# Substitutions in an antibody Fv directed at a ribonuclease P protein

The surface covered by this antibody Fv centres on a short helix and the neighbouring strands of the ribonuclease P protein component from Legionella pneumophila. It mixes hydrophobic side chains with acidic and basic ones. All structures and binding effects described here are predicted by computation, not measured in a laboratory.

Target sequence: MFAFKKAQRLLKKNDFDFVFESAKKITTEDFIFLFRENKLGYARLGLALSKKMIAKAHDRNRIKRLLRESFRHTNLPAVDIIILARPGLAKKTNLGINTKLNKTWEKLTSCYGK

Starting Fv: VH: QVQLQESGPGLVKPSETLSLTCTVSGGSIFSASNSWTWIRQSPGKGLEWIGHITARGTTDYNPSLKSRLTISIDTSKTQFSLKLSSVTAADTAIYYCVRENVIEIEEIWGQGTMVTVSS VL: DIQMTQSPSSLSASVGDRVTITCQASQDIMDYFNWYQQKPGKAPKLLIYDTKFLETGVPSRFSGSGSGTDFTFTISSLQPEDIATYFCQHDFTPPSAFGGGTKVEIK

This is the structural model for those sequences.
Amino acid sequence: MFAFKKAQRLLKKNDFDFVFESAKKITTEDFIFLFRENKLGYARLGLALSKKMIAKAHDRNRIKRLLRESFRHTNLPAVDIIILARPGLAKKTNLGINTKLNKTWEKLTSCYGK
Amino acid sequence: QVQLQESGPGLVKPSETLSLTCTVSGGSIFSASNSWTWIRQSPGKGLEWIGHITARGTTDYNPSLKSRLTISIDTSKTQFSLKLSSVTAADTAIYYCVRENVIEIEEIWGQGTMVTVSS
Amino acid sequence: DIQMTQSPSSLSASVGDRVTITCQASQDIMDYFNWYQQKPGKAPKLLIYDTKFLETGVPSRFSGSGSGTDFTFTISSLQPEDIATYFCQHDFTPPSAFGGGTKVEIK
């Protein structure tokens, strides 16, 4: 039911630049969410998890997997979303991260009348 | 390390156009994650947001200034600029240029330049 | 346009005191709200962004809280180097706006 299809990925520089140009922002303890309405009828996700914020590759891969799983299980408006890491994220548990992600998805959705 | 420096005339006559340039050094100016802002400060009005421009040229202006205001970016000179027409004494202030970055959540301010509107 | 009402306009406190400054927005701005410090002859410096998040290098004695229309800035233990004017700002929708400032002095 909740699939993460290739079309739902922000992969190219132009896709990221589209969001950066005119994004709304939600800042949490763990993440920064940048998002902008698209005209596709479905949400897309891009990740910008820097080595500066998450030094170890296995931590970056763990966090990427968490974010993608949370995204594909959430019913979202038609927005392009970029997620940035904040300092200290790698030290946090998967449960703690996922709980805050669910609250953040709700806040993001409320920007579009839900 | 990015640095910003305002430049332009310190004295402008009433009814003329105030023109300022912000020169950017020590980093990339043209990343889509940057936006470039003008803010002024006067004893009468305190800190006042003037407007901003993105790397792609999209602008937002303070409605109180919009009819007299142009903000532009010059990619060939690594600069962005402010033009404010028909100035009065109310436009006397310290003018700051500011770089904002959505990825780094970082604000970098110039030192400010004093502009006096006087005959 | 959204107005920011900041109080007090000035205060005087002793080293080690808890200092509190408030700011009220004329409408709901969610958490798109910042605090700045300005020392004489210097540009303003961002201390706290999005209500409660400290900018890099800002000491932990500084904190922010609130949401919607009512926001609070706190220095838990005032230090001599904290003598400055403090400004609130919303960044919810253009135009952004600043509060009138609070001048903080040591007794």
């Amino acid at each position: 039911m909740f699939a993460f299809k290739k079309a739902q990925r922000l992969l190219k520089k132009n896709d990221f630049d589209f969001v950066f140009e005119s994004a709304k922002k939600i800042t949490t303890e763990d993440f920064i969410f940048l998002f902008r309405e698209n005209k596709l009828g479905y949400a897309r996700l891009g990740l910008a998890l820097s080595k500066k914020m998450i030094a170890k590759a296995h931590d970056r891969n763990r966090i990427k997997r968490l974010l993608r799983e949370s995204f594909r299980h959430t019913n979202l408006p038609a927005v392009d979303i970029i997620i940035l890491a904040r300092p200290g994220l790698a030290k946090k548990t998967n449960l703690g991260i996922n709980t805050k992600l669910n609250k953040t998805w709700e806040k993001l959705t409320s920007c579009y009348g839900k | 390390q990015v640095q910003l420096q305002e430049s332009g005339p310190g004295l402008v006559k009433p009814s003329e156009t105030l023109s300022l340039t912000c020169t950017v050094s020590g980093g990339s100016i043209f990343s889509a994650s940057n936006s470039w802002t003008w803010i002024r400060q006067s004893p009468g009005k305190g800190l006042e947001w003037i407007g901003h421009i993105t790397a792609r040229g999209t602008t937002d202006y303070n409605p109180s200034l919009k009819s007299r205001l142009t903000i532009s970016i010059d990619t060939s000179k690594t600069q962005f600029s402010l033009k404010l027409s028909s100035v009065t004494a109310a436009d006397t202030a310290i003018y700051y240029c500011v770089r904002e970055n959505v990825i780094e959540i970082e604000e970098i301010w110039g030192q400010g330049t004093m502009v006096t509107v006087s005959s | 346009d959204i107005q920011m009402t900041q109080s007090p306009s000035s205060l005087s406190a002793s080293v080690g005191d808890r200092v509190t400054i408030t700011c009220q927005a004329s409408q709901d701005i969610m958490d798109y709200f910042n605090w700045y410090q300005q020392k004489p002859g210097k540009a303003p410096k961002l201390l706290i962004y999005d209500t409660k998040f400290l900018e890099t290098g800002v000491p932990s004695r500084f904190s922010g809280s609130g949401s919607g229309t009512d926001f609070t800035f706190t220095i838990s233990s005032l230090q001599p180097e904290d003598i400055a004017t403090y400004f609130c700002q919303h960044d919810f929708t253009p135009p952004s706006a600043f509060g009138g400032g609070t001048k903080v002095e040591i007794k």

Binder residues are marked VH or VL, and residues without a chain label belong to the target. Numbering is sequential along each chain.

## Valine in place of VH Glu104

VH Glu104, in CDR-H3, forms a salt bridge with target Lys52. Versus the starting design, the valine mutant is probably about as good a binder, and the start remains the running best. Valine makes no lasting target contact, which suggests that the salt bridge adds little.

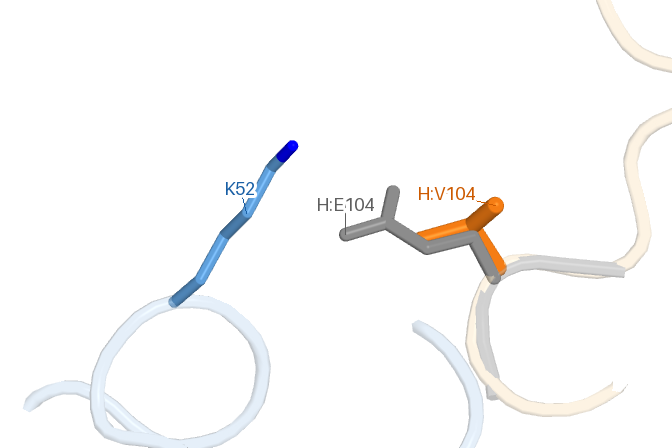
Valine in place of VH Glu104 near target Lys52, with the old side chain gray, the new one orange and the target blue. Here and below, any dashes link polar atoms that lie close in one sampled model; the text goes by what most predictions agree on, which may be fewer bonds.

## Proline in place of VH Val102

VH Val102, in CDR-H3, rests against target Phe20 and Leu34. When proline is modelled here, the complex is greatly destabilized, and valine stays. No reliable binding arrangement emerges, possibly because proline restricts the loop backbone and removes its amide hydrogen.

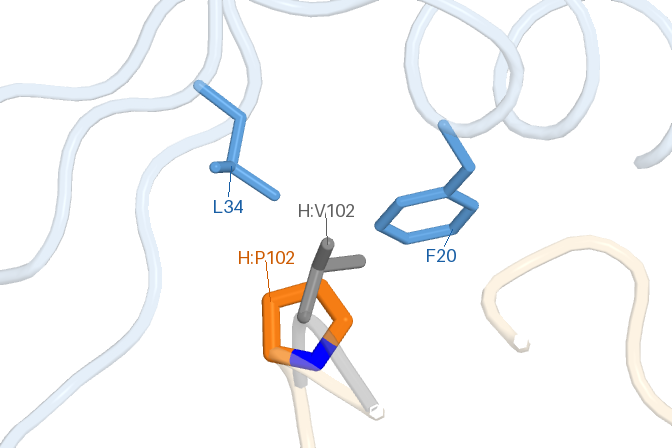
Proline in place of VH Val102, with target Phe20 and Leu34.

## Phenylalanine in place of VH Ile103

VH Ile103, next along the loop, also contacts target Phe20. The change to phenylalanine sharply decreases predicted affinity and is dropped. The mutant cannot be placed on the target with confidence; the rigid ring may be too large for this site.

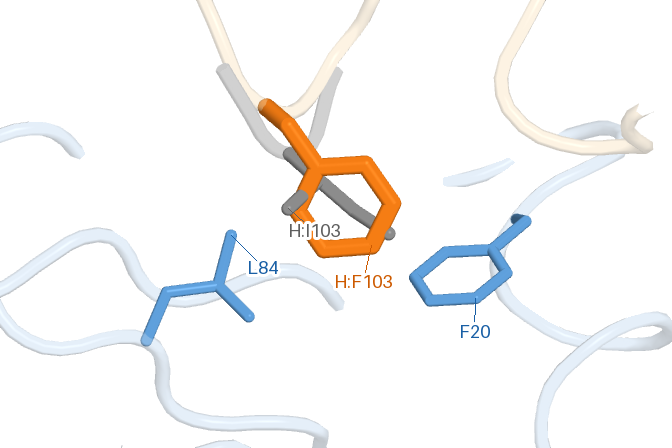
Phenylalanine in place of VH Ile103, with target Phe20 and Leu84.

## Glutamate in place of VL Tyr32

VL Tyr32, in CDR-L1, lies against target Lys25 and hydrogen-bonds to its backbone. Versus the running best, the glutamate mutant is predicted to bind about equally well and is not adopted. Glutamate preserves these interactions, which probably explains the tolerance.

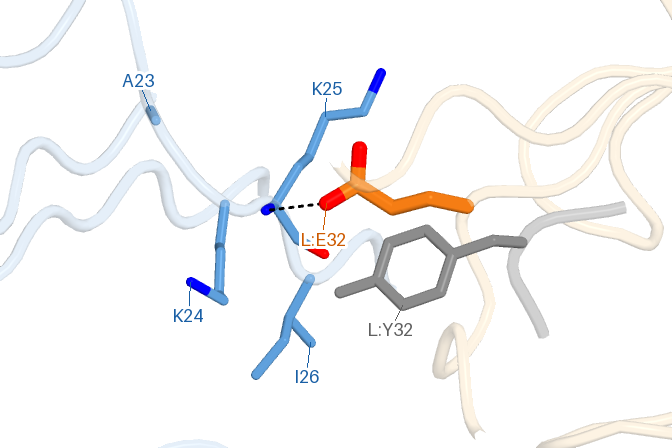
Glutamate in place of VL Tyr32, with target Ala23 through Ile26.

## Arginine in place of VH Ser35 and leucine in place of VH Thr58

VH Ser35, in CDR-H1, has no persistent target contact, while VH Thr58, in CDR-H2, hydrogen-bonds to target Glu21. Should both substitutions be made, recognition of the target is expected to improve, and this mutant becomes the running best.

Arginine lies along Glu21 and hydrogen-bonds to the backbone of Phe20 and Glu21. Leucine trades the threonine hydrogen bond for packing against Glu21, and VH Ser33 now meets Phe20. Arginine's length and hydrogen-bond donors plausibly suit backbone carbonyls beyond serine's reach, but this mutant does not separate the substitutions.

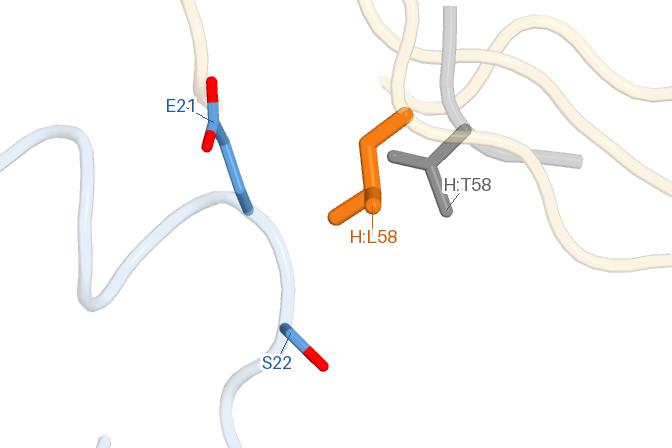
Leucine in place of VH Thr58, with target Glu21 and Ser22.

## Threonine in place of VH Ser33

VH Ser33, in CDR-H1, sits against target Phe20. Threonine appears largely inconsequential for predicted binding, so serine stays. The contact persists, and the added methyl group seems to find no new partner.

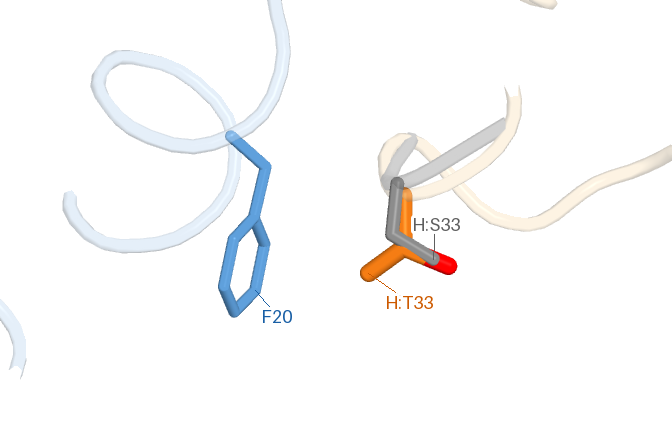
Threonine in place of VH Ser33, with target Phe20.

## Serine in place of VH Ile105, tyrosine in place of VL Asp50 and asparagine in place of VL Thr93

VH Ile105, in CDR-H3, contacts target Ile32. VL Asp50, in CDR-L2, forms a salt bridge with Lys25 and a hydrogen bond to Thr27, while VL Thr93, in CDR-L3, has no regular target partner. Versus the running best, the triple mutant is predicted to be the stronger binder, and all three substitutions are carried forward.

Tyrosine covers Ile26 and Thr27 and hydrogen-bonds to Lys107; neither the serine nor the asparagine engages the target consistently. Backbone hydrogen bonds appear between VH Val102 and Lys25 and between VL Phe92 and Lys24. The loops may settle better against this strand, although no single substitution can be credited.

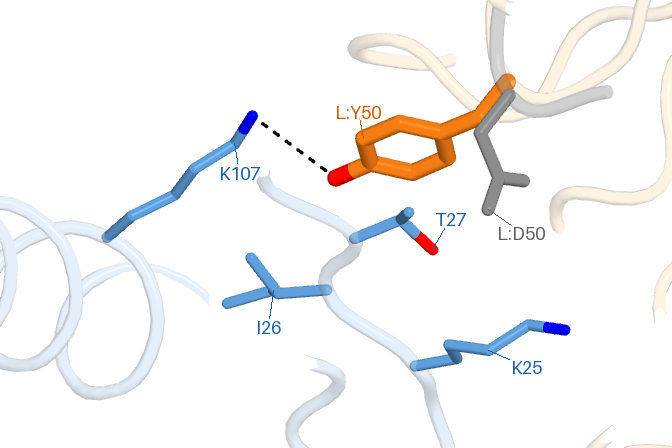
Tyrosine in place of VL Asp50, with target Lys25, Ile26, Thr27 and Lys107.

## Asparagine in place of VH Arg35 and valine in place of VL Tyr50

VH Arg35 bonds to the target backbone at Phe20 and Glu21, and VL Tyr50 contacts Ile26, Thr27 and Lys107. When both substitutions are modelled, the complex is severely destabilized, and neither is kept. The arrangement is too uncertain to assign contacts. The shorter side chains may fail to span the interface, but their separate effects are unresolved.

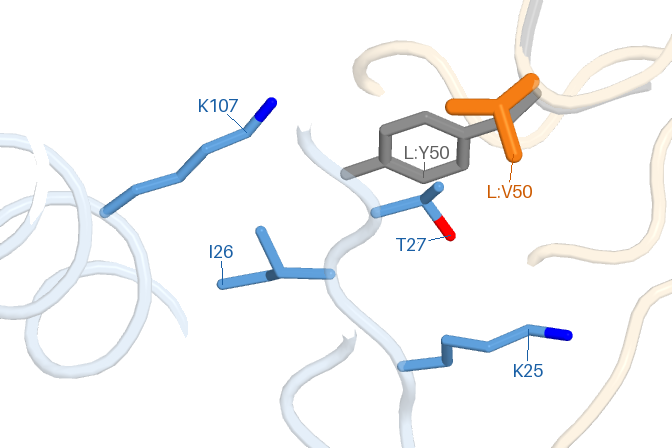
Valine in place of VL Tyr50, overlaid on the earlier design's pose, with target Lys25, Ile26, Thr27 and Lys107.

## Threonine in place of VH Ser33 and aspartate in place of VL Tyr50

VH Ser33 touches target Phe20, while VL Tyr50 meets Ile26, Thr27 and Lys107. Together, the changes leave predicted affinity essentially unaltered, and the running best stands. Threonine keeps the Phe20 contact, aspartate recovers its Lys25 salt bridge and Thr27 hydrogen bond, and VH Val102 loses its backbone bond to Lys25. Since threonine alone is neutral, aspartate and tyrosine seem comparably suited to this site, which argues against crediting the triple mutant's gain to tyrosine alone.

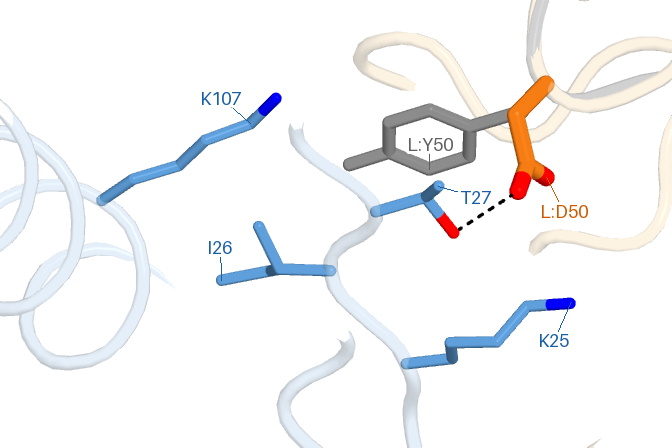
Aspartate in place of VL Tyr50, with target Lys25, Ile26, Thr27 and Lys107.

## Glutamate in place of VL Asp31

VL Asp31, in CDR-L1, forms a salt bridge with target Lys107. The glutamate mutant is computed to bind about as well as the running best, and aspartate stays. The bridge survives, probably because the flexible lysine accommodates either acid.

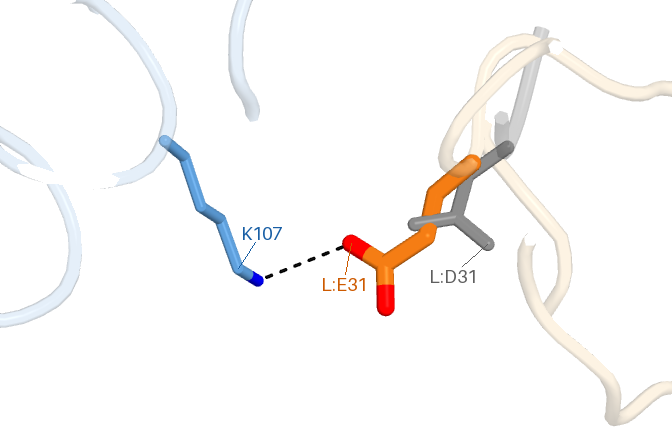
Glutamate in place of VL Asp31, with target Lys107.

## Leucine in place of VL Phe53

VL Phe53, in CDR-L2, spans target Thr27, Thr28 and Glu29. Should leucine replace it, recognition is expected to deteriorate, so phenylalanine is retained. Leucine reaches only Thr27, suggesting that a broad, flat ring better covers the place where the strand runs into a loop.

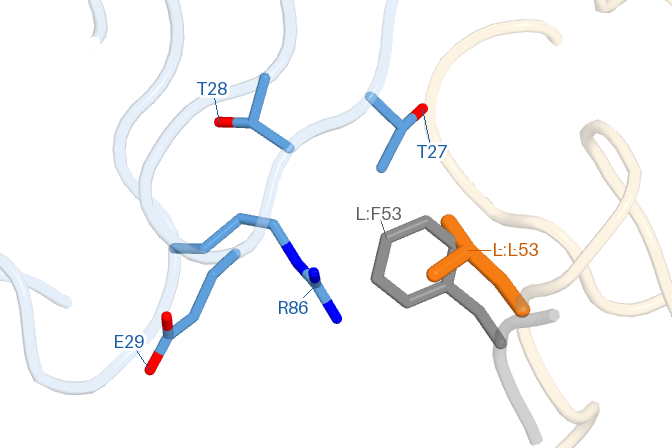
Leucine in place of VL Phe53, with target Thr27, Thr28, Glu29 and Arg86.

## Leucine in place of VH Val102

VH Val102 fits against target Phe20 and Leu34, and its backbone bonds to Lys25. Leucine appears detrimental to predicted binding and is dropped. It keeps the backbone bond and the Phe20 contact but loses Leu34, so shape seems to matter here beyond hydrophobicity alone.

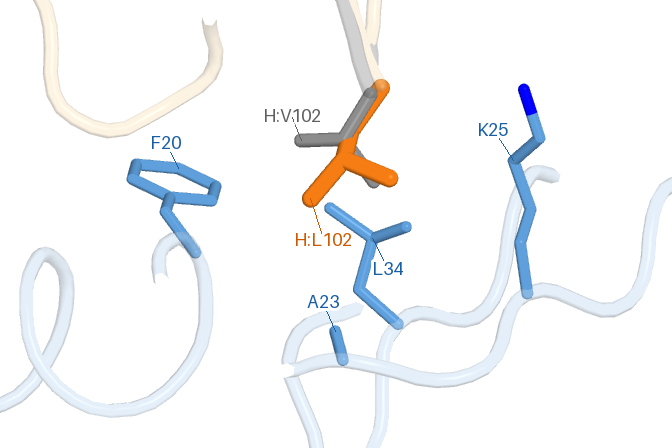
Leucine in place of VH Val102, with target Phe20, Ala23, Lys25 and Leu34.

## Tryptophan in place of VL Tyr32

VL Tyr32 now lies against target Lys24 and Lys25, still bonded to the Lys25 backbone. Versus the running best, the tryptophan mutant is predicted to be the stronger binder, and it takes over that role. Tryptophan retains those interactions and extends to Ile26, Phe35 and Cys111. Its larger ring probably buries a hydrophobic patch that neither tyrosine nor glutamate reaches.

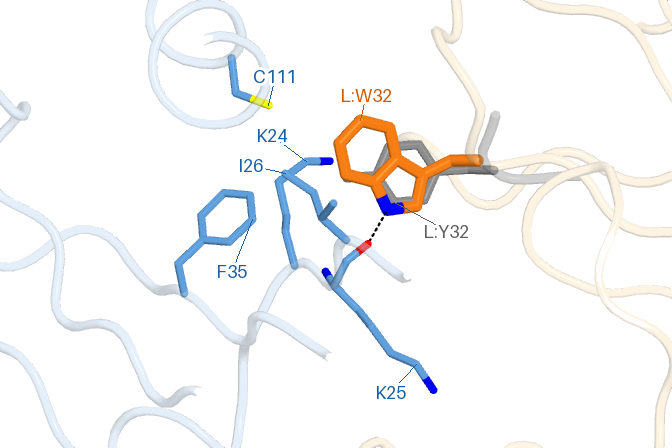
Tryptophan in place of VL Tyr32, with target Lys24, Lys25, Ile26, Phe35 and Cys111.

## Valine in place of VH Ile103 and tyrosine in place of VL Trp32

VH Ile103 contacts target Phe20 and Leu84, and VL Trp32 covers Lys24 through Ile26, Phe35 and Cys111. When this pair is modelled, the complex is destabilized, and the running best is unchanged. Valine keeps isoleucine's partners, but tyrosine holds only Lys25, and VL Phe53 loses a contact with Arg86. Removing tryptophan could explain the decline without any harm from valine.

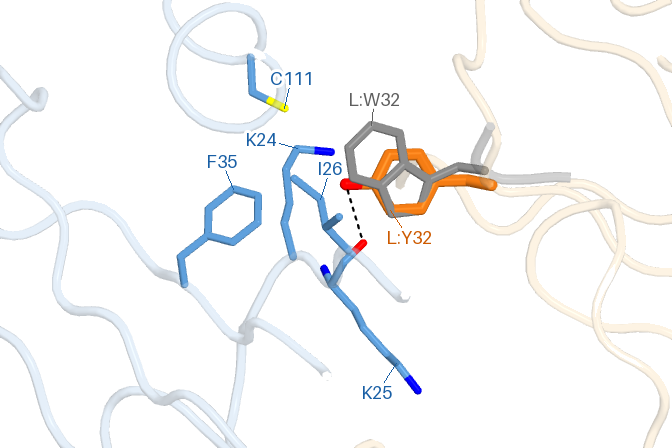
Tyrosine in place of VL Trp32, with target Lys24, Lys25, Ile26, Phe35 and Cys111.

## Asparagine in place of VH Arg35

VH Arg35 runs alongside target Glu21 and bonds to the backbone there and at Phe20. The change to asparagine decreases predicted affinity, so arginine stays. Asparagine only grazes Glu21. With no other substitution present, the loss supports a role for arginine's long reach to the backbone.

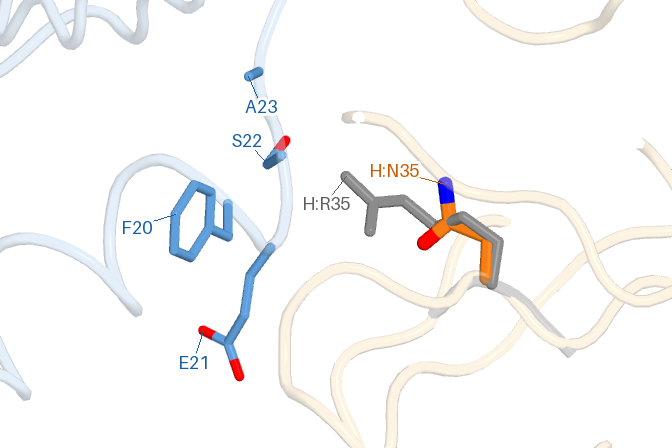
Asparagine in place of VH Arg35, with target Phe20 through Ala23.

## Isoleucine in place of VH Leu58, glycine in place of VL Tyr49 and tryptophan in place of VL Tyr50

VH Leu58 contacts target Glu21, the framework residue VL Tyr49 brushes Thr27 and Arg86, and VL Tyr50 covers Ile26 and Thr27. Versus the running best, this mutant is predicted to bind far worse and is discarded.

Isoleucine only skims Glu21 and Ser22, glycine has no lasting contact, and VL Phe53 parts from Arg86. Tryptophan nevertheless spans Lys25 through Thr27 and bonds to the Thr27 backbone. Removing the framework ring may leave CDR-L2 unsupported, but the contacts do not identify which substitution is responsible.

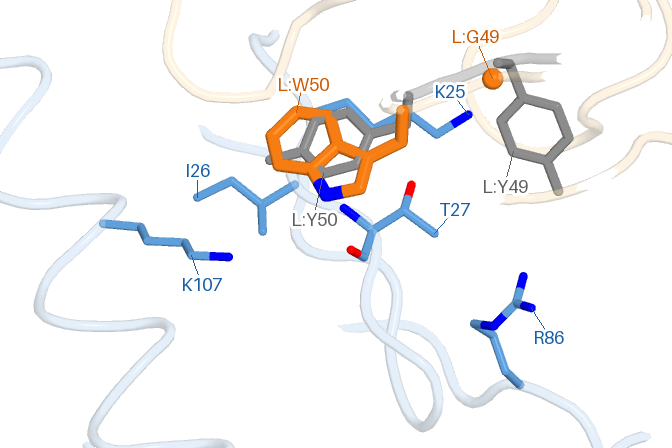
Tryptophan in place of VL Tyr50 and glycine in place of VL Tyr49, with target Lys25 through Thr27, Arg86 and Lys107.

## Isoleucine in place of VH Val102 and tyrosine in place of VL Trp32

VH Val102 contacts target Phe20, Leu34 and Lys25, while VL Trp32 covers Lys24 through Ile26, Phe35 and Cys111. The pair appears detrimental to predicted binding and is not kept. Isoleucine retains Leu34 and the backbone bond to Lys25 but exchanges Phe20 for Ala23, and tyrosine again holds only Lys25. The missing tryptophan may suffice as an explanation, leaving isoleucine's own effect uncertain.

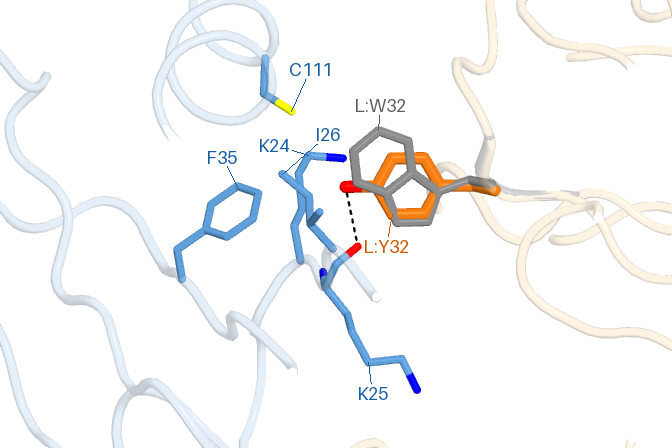
Tyrosine in place of VL Trp32, with target Lys24, Lys25, Ile26, Phe35 and Cys111.

## The resulting design and the target's preferences

The best design overall is the mutant that introduces VL Trp32, and it also carries VH Arg35, VH Leu58, VH Ser105, VL Tyr50 and VL Asn93. It is predicted to bind far better than the start, with moderate confidence in the modelled interface.

Final Fv: VH: QVQLQESGPGLVKPSETLSLTCTVSGGSIFSASNRWTWIRQSPGKGLEWIGHITARGLTDYNPSLKSRLTISIDTSKTQFSLKLSSVTAADTAIYYCVRENVIESEEIWGQGTMVTVSS VL: DIQMTQSPSSLSASVGDRVTITCQASQDIMDWFNWYQQKPGKAPKLLIYYTKFLETGVPSRFSGSGSGTDFTFTISSLQPEDIATYFCQHDFNPPSAFGGGTKVEIK

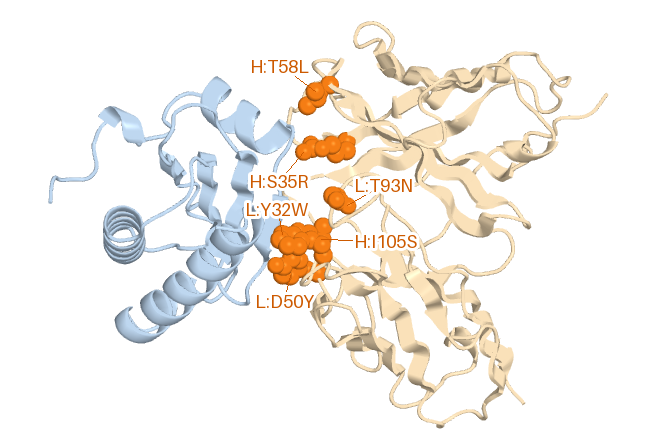
The whole final complex, with the target pale blue, the binder pale orange and side chains that differ from the start as orange spheres.

Around target Phe20 and Glu21, the predictions favor a long hydrogen-bond donor, VH Arg35, together with compact, branched hydrophobic residues: VH Val102 against Phe20 and Leu34, and VH Ile103 against Phe20 and Leu84. Along the adjoining strand they favor broad aromatic rings, with VL Trp32 reaching Ile26, Phe35 and Cys111, and VL Phe53 covering Thr27, Thr28 and Arg86.

Other sites seem more permissive. Either acid at VL position 31 pairs with Lys107, VL position 50 accepts tyrosine or aspartate, VH position 33 accepts serine or threonine, and the salt bridge from VH Glu104 appears dispensable. The predictions disfavor proline or leucine at VH position 102, phenylalanine at VH position 103, asparagine at VH position 35, leucine at VL position 53 and a return to tyrosine at VL position 32. Glycine at VL position 49 and valine or tryptophan at VL position 50 also warrant caution, although each is tested only alongside other substitutions.